Designing a nanobody against a Sphingomonas Cro/C1-type protein

The target is a Cro/C1-type HTH DNA-binding domain-containing protein from Sphingomonas.

Target sequence: MTAPLRPLPRLKQLAREINVTVPTLARVIGRSETYFRKRWNADTYLLDLPGEEIETLARFFGVPASELGG

Starting nanobody, numbered sequentially along the chain: QVQLQESGGGLVQAGGSLRLSCVASGRTLSDGLNVWFRQAPGKERKFVAAIIGNELFYAESVKGRFTISRDNAKNTVHLQMNSLKPEDTAVYYCHSFDLKTLDAYWGKGTQVTVSS

Computed backbone of the complex, before any changes:
């Protein structure tokens, strides 16, 4: 067993490492900036996205989907 | 199908320069996000530089020394590496993400070795 999963902080860490922005990530998953920013700004450690969108972000960053709650 | 091929790696002394190239076939690089990652032996793969549209991004450890660019006529992304240090030693990977198909592509990597 590993440390508790924290998908949203992990996503923010990945985005910070390459300086991609919320508008760009919204484009990656094919959603509006408003849709994605709502999840980005949520007061939670969870990433409230459908599994397909989580998998797409994982593909973009080159990490296993499990790191993002997939 | 889509293939990415890196070239330009090799052995160089500290303070030297190398220019890496990543040539794509089967897909136009200008429409997507293109990233260089590197992986030193026994370590996690780390971000180096990225280009999307006209925006350029760099890891702090390489700012001022490395320059990413894209040559659309040749469907090629370059990484100009100047003032190389031994800690830059790694396999460098080209990564391309297609914003329309959502497919991700990886090259096989090219070794960069910087001797002191």

All structures and binding outcomes here are computed predictions, not laboratory measurements.

Q: The nanobody's Phe57 (CDR2) rests on target Asn19. In CDR3, Leu99 grazes target Arg27 and Val28, while Leu102 touches target Thr56 and hydrogen-bonds through its backbone to target Arg59. What do F57L, L99I and L102I do?

A: The mutant ranks lower than the starting sequence, which remains the parent. It has no reliable modelled placement, so the contacts cannot explain the loss.

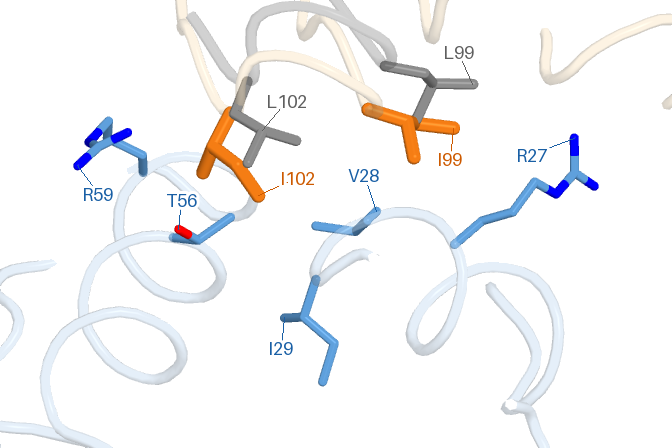
L102I and L99I overlaid on the parent's pose near target Arg27, Val28, Thr56 and Arg59, with old side chains gray, new ones orange and target residues blue. The close-ups each come from a single predicted structure, whose polar contacts are dashed; the discussion ignores those that don't recur across predictions.

Q: What about F57W, Y58L and L99W? Phe57 meets target Asn19, Leu99 brushes target Arg27 and Val28, and Tyr58 (CDR2) has no consistent partner.

A: Predicted binding is weaker, and the parent sequence stays. The docking is uncertain, and no single change can be blamed.

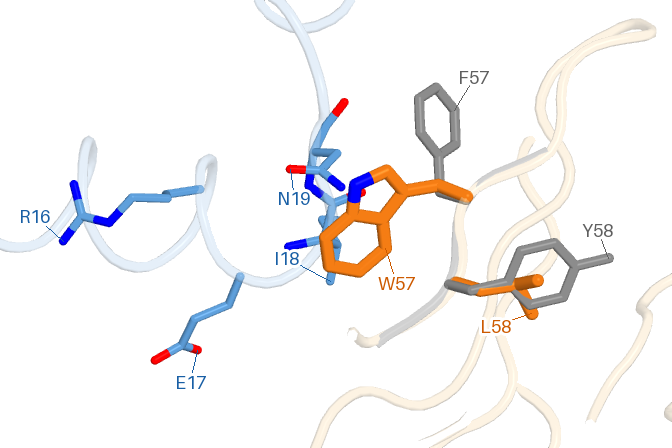
F57W and Y58L overlaid on the parent's pose near target Glu17, Ile18 and Asn19.

Q: Gly53 (CDR2) makes no regular contact, Phe57 lies against target Asn19, and Leu99 just reaches target Arg27 and Val28. How do G53E, F57K and L99F fare?

A: They give a predicted gain, and this mutant becomes the parent sequence. The nanobody shifts on the target. Glu53 forms a salt bridge with target Arg27, Lys57 touches target Asn19 and hydrogen-bonds to its backbone, and Phe99 settles against target Arg27 and Val28. Opposite charges, a hydrogen-bond donor and a broader nonpolar surface could each help, but their shares are unknown.

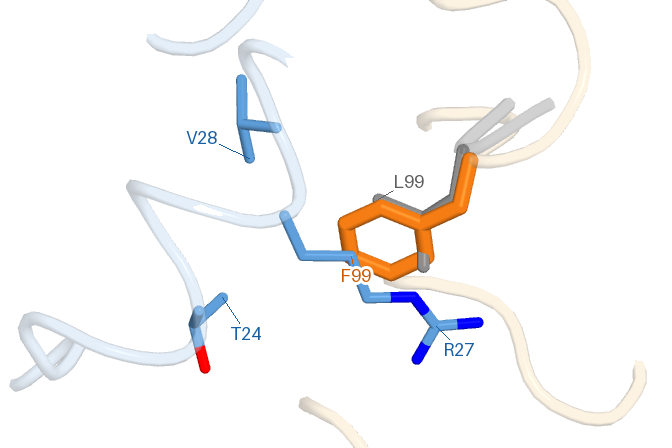
L99F beside target Thr24, Arg27 and Val28.

Q: Phe99 now covers Arg27 and Val28 on a target helix. What does F99N do alone?

A: It is predicted to be deleterious and is dropped. No dependable pose emerges. Small, polar asparagine probably cannot replace a ring lying against valine and the hydrocarbon part of arginine.

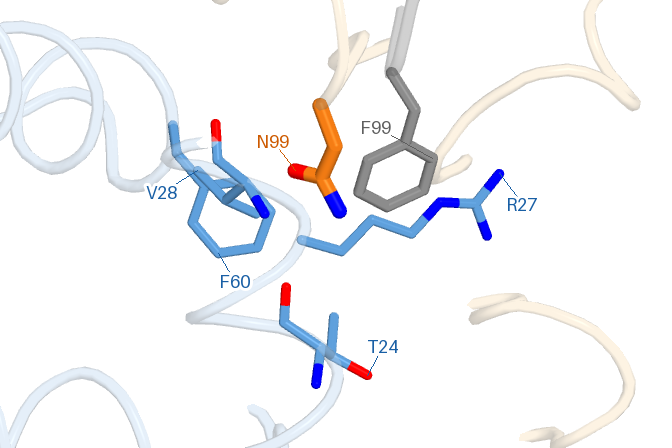
F99N overlaid on the parent's pose near target Thr24, Arg27, Val28 and Phe60.

Q: Glu53 pairs with target Arg27, and the backbone of Leu102 bonds to target Arg59. What follows from E53D with L102G?

A: The pair is predicted to be neutral, so the parent sequence stands. Asp53 keeps the salt bridge and Gly102 keeps the hydrogen bond. Either acid apparently reaches the arginine, and a backbone bond needs no side chain.

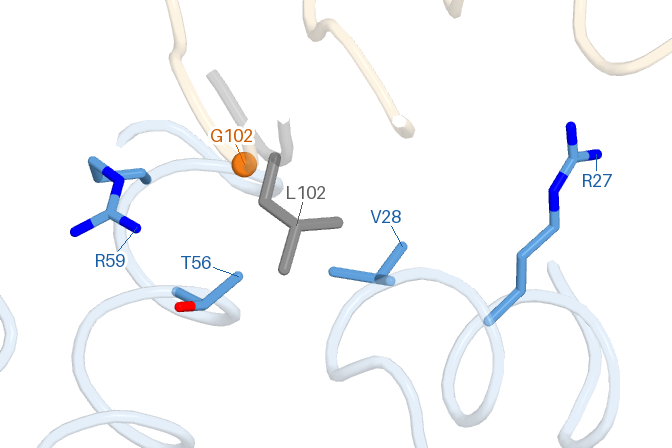
L102G beside target Arg27, Val28, Thr56 and Arg59.

Q: His95 (CDR3) hydrogen-bonds to the backbone of target Phe60. How does H95M compare?

A: It ranks about level with the parent sequence and is not kept. Met95 leans on target Phe60 instead, so nonpolar contact may offset the lost bond.

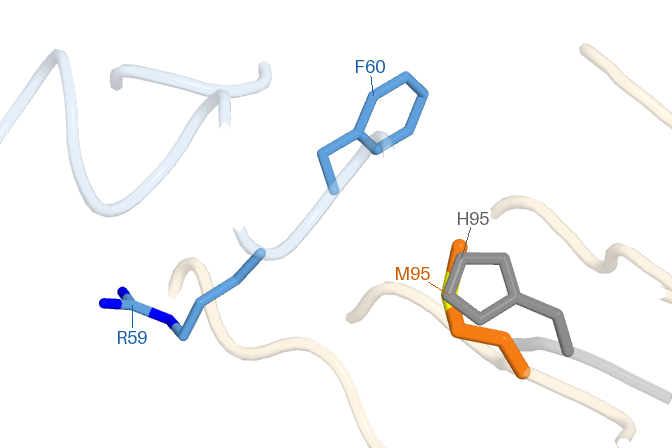
H95M beside target Arg59 and Phe60.

Q: Glu53 and Phe99 both meet target Arg27, and Phe99 also touches target Val28. What is the effect of E53D with F99Y?

A: Predicted binding is essentially unchanged, and the parent sequence stays. Asp53 holds the salt bridge, Tyr99 covers the same two residues, and framework Phe47 gains contact with target Glu17. With the ring preserved, the extra hydroxyl seems tolerated.

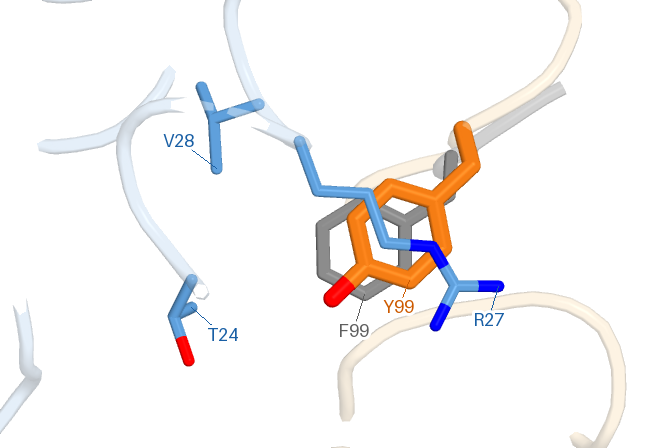
F99Y beside target Thr24, Arg27 and Val28.

Q: Lys57 bonds to the backbone of target Asn19, while the Leu102 backbone and Ala104 (CDR3) meet target Arg59. What happens with K57D, L102F and A104F?

A: The result is a large predicted loss, and the mutant is discarded. Its placement is unresolved. Aspartate cannot donate lysine's hydrogen bond, and two new rings might crowd CDR3, but neither idea is tested separately.

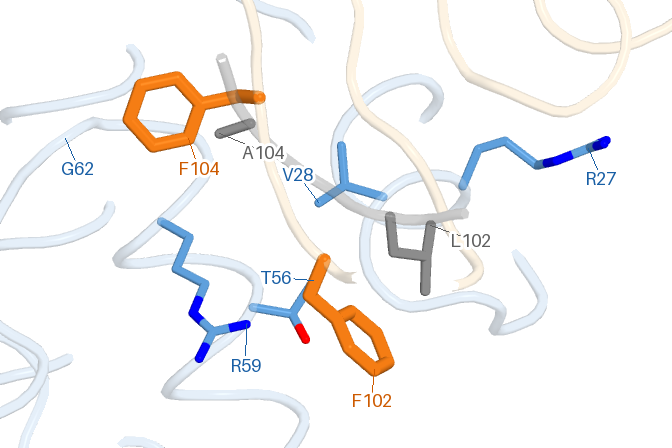
L102F and A104F near target Val28, Thr56, Arg59 and Gly62.

Q: Leu102 has its backbone bond to target Arg59, and neighbouring Asp103 has no lasting contact. How does L102G with D103L rank?

A: It ranks higher and becomes the parent sequence. Gly102 retains the bond, and Leu103 lies against target Arg59, plausibly along its hydrocarbon stem. Framework Glu44 also nears the like-charged target Glu17. Since L102G appeared in a neutral mutant, D103L is the likelier contributor, though it is never tried alone.

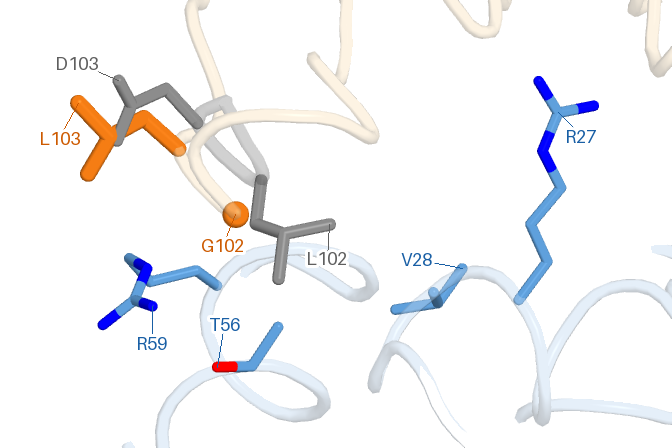
L102G and D103L near target Val28, Thr56 and Arg59.

Q: Lys57 bonds to the backbone of target Asn19, and Phe97 (CDR3) sits among target Val28, Thr56 and Phe60. What do K57R and F97Y do?

A: The mutant scores far below the parent sequence and is set aside, with no trustworthy pose. Both changes look conservative, but a hydroxyl may suit this largely nonpolar patch poorly, or arginine may not fit where lysine does.

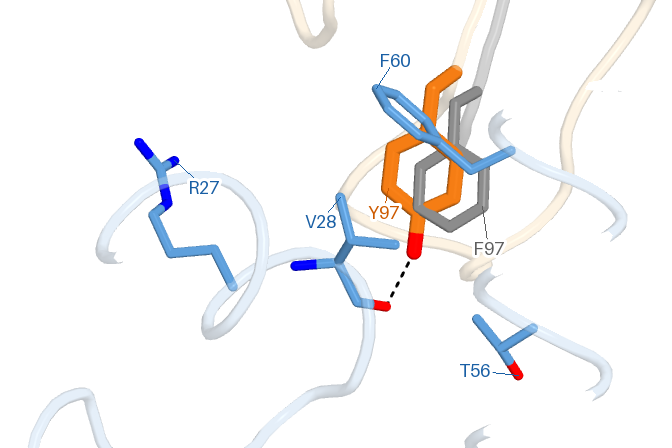
F97Y beside target Arg27, Val28, Thr56 and Phe60.

Q: Phe97 contacts target Val28, Thr56 and Phe60, and Phe99 contacts target Arg27 and Val28. What comes of F97W with F99W?

A: Predicted binding is weaker, so both phenylalanines stay. The tryptophans keep those partners and Trp97 adds target Arg59, but the nanobody's Ile52 loses target Thr24. The larger rings may disturb the neighbouring fit.

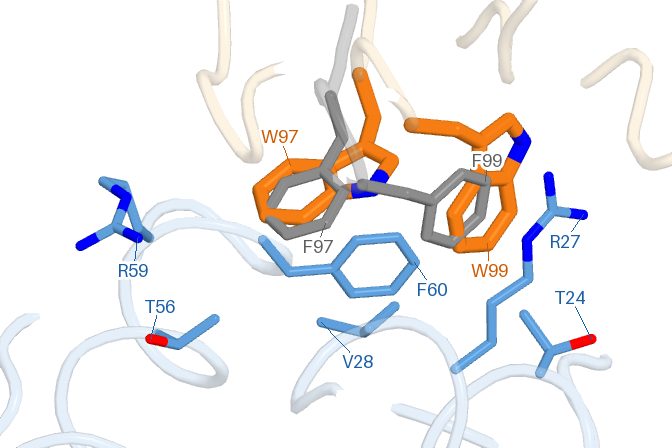
F97W and F99W near target Arg27, Val28, Thr56, Arg59 and Phe60.

Q: Phe99 still rests on target Arg27 and Val28. What does F99N do now that the parent carries Gly102 and Leu103?

A: It is predicted to be strongly deleterious and is again dropped. The model finds no convincing arrangement, reinforcing the inference that this spot needs a sizeable nonpolar surface.

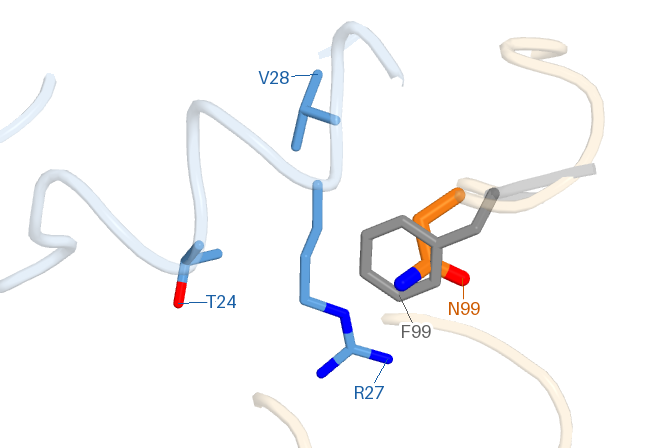
F99N beside target Thr24, Arg27 and Val28.

Q: Leu33 (CDR1) presses on target Phe60, and Phe99 on target Arg27 and Val28. How do L33V and F99Q fare?

A: The mutant ranks far lower, leaving the parent sequence in place. Its docking is unreliable. Glutamine resembles asparagine, so losing the ring at 99 could suffice, and the effect of L33V remains unknown.

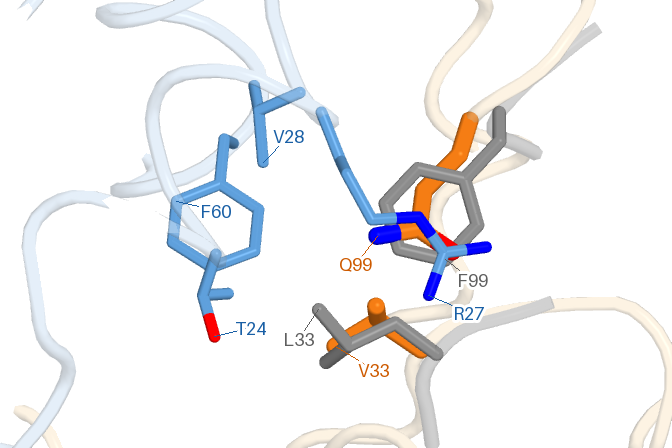
F99Q and L33V near target Arg27, Val28 and Phe60.

Q: Glu53 forms its salt bridge with target Arg27, Tyr58 skims target Asn19, and the Gly102 backbone bonds to target Arg59. What about E53Q, Y58T and G102F?

A: They bring a predicted loss and are not kept. Gln53 only grazes target Arg27, Thr58 has no regular partner, and Ile52 leaves target Thr24. Phe102 keeps the backbone bond and adds target Val28 and Gly30, while framework Arg45 bonds to the backbone of target Gly62. Losing the charge pair may outweigh these additions.

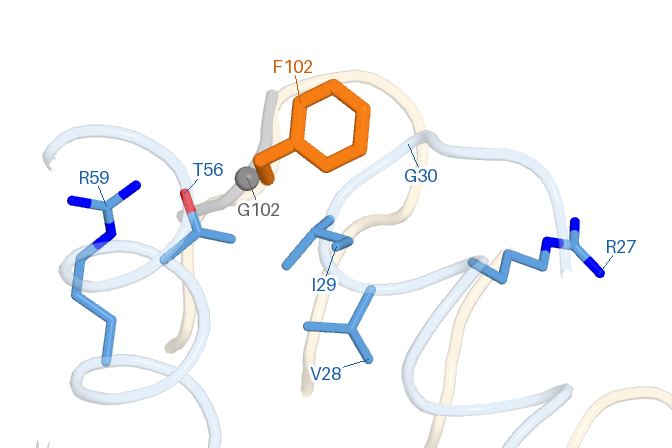
G102F near target Val28, Gly30, Thr56 and Arg59.

Q: Phe97 and Phe99 flank target Val28, with Phe97 also on target Thr56 and Phe60, and Gly102 bonds to target Arg59. What follows from F97S, F99W and G102R?

A: Predicted binding is much weaker, and the parent sequence is retained. No pose is well supported. Serine gives up a central ring, and arginine adds positive charge near target arginines, so several causes are possible.

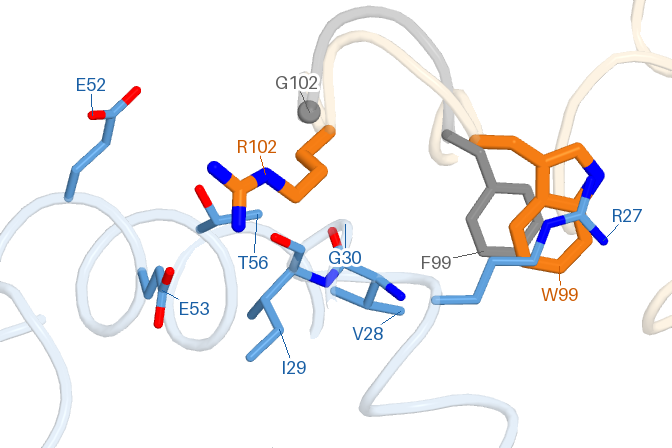
G102R and F99W overlaid on the parent's pose near target Arg27, Val28 and Thr56.

Q: Leu33 lies against target Phe60. What does L33S do alone?

A: It gives a large predicted gain and is carried forward. Ser33 hardly reaches target Phe60, but Ile52 moves from target Thr24 onto target Val20 and Phe60, and Glu53 gains a hydrogen bond to target Thr24. Framework Phe37 loses target Ile18, and Glu44 is no longer close to target Glu17. The smaller side chain probably lets CDR2 seat better, with less charge repulsion nearby.

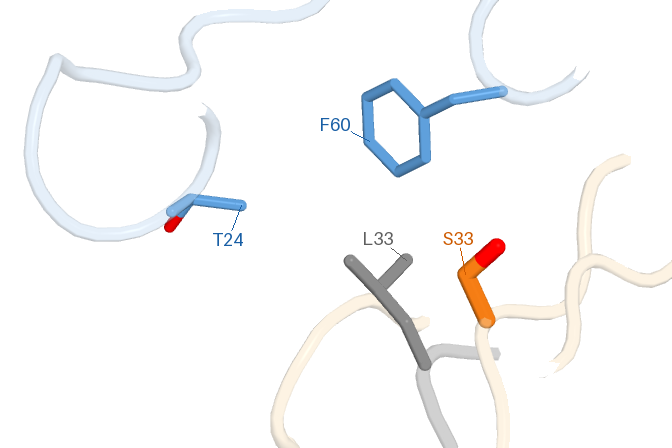
L33S beside target Thr24 and Phe60.

The best design carries L33S, G53E, F57K, L99F, L102G and D103L. It ranks far higher than the start and has a confidently predicted interface.

Final sequence: QVQLQESGGGLVQAGGSLRLSCVASGRTLSDGSNVWFRQAPGKERKFVAAIIENELKYAESVKGRFTISRDNAKNTVHLQMNSLKPEDTAVYYCHSFDFKTGLAYWGKGTQVTVSS

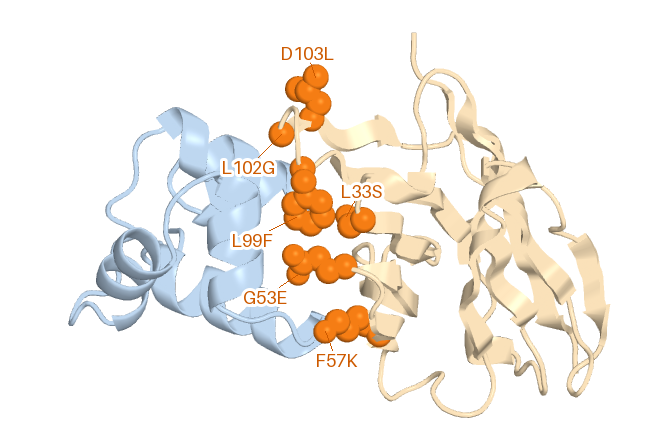
The final complex, with the target pale blue, the nanobody pale orange and side chains that differ from the start as orange spheres.

The predictions favor aromatic rings on the target's helical patch of Arg27, Val28, Thr56, Arg59 and Phe60: phenylalanine at nanobody position 97, and phenylalanine or tyrosine at 99. They favor an acid at 53 facing target Arg27, lysine at 57 for the backbone of target Asn19, and small serine at 33, which seems to let Ile52 reach target Val20 and Phe60.

Around target Arg59, nanobody position 102 contributes through its backbone, so glycine suffices, and it does well paired with Leu103. Ala104 adds contact there, and 95 accepts histidine or methionine. In the framework, Phe47 meets target Glu17 and Ile18, while Arg45 and Trp106 meet target Gly62.

The clearest thing to avoid is a small polar residue at 99. Tryptophans at both 97 and 99, other replacements of Phe97 or Lys57, and removal of the charge at 53 also accompany predicted losses, though only in combined changes.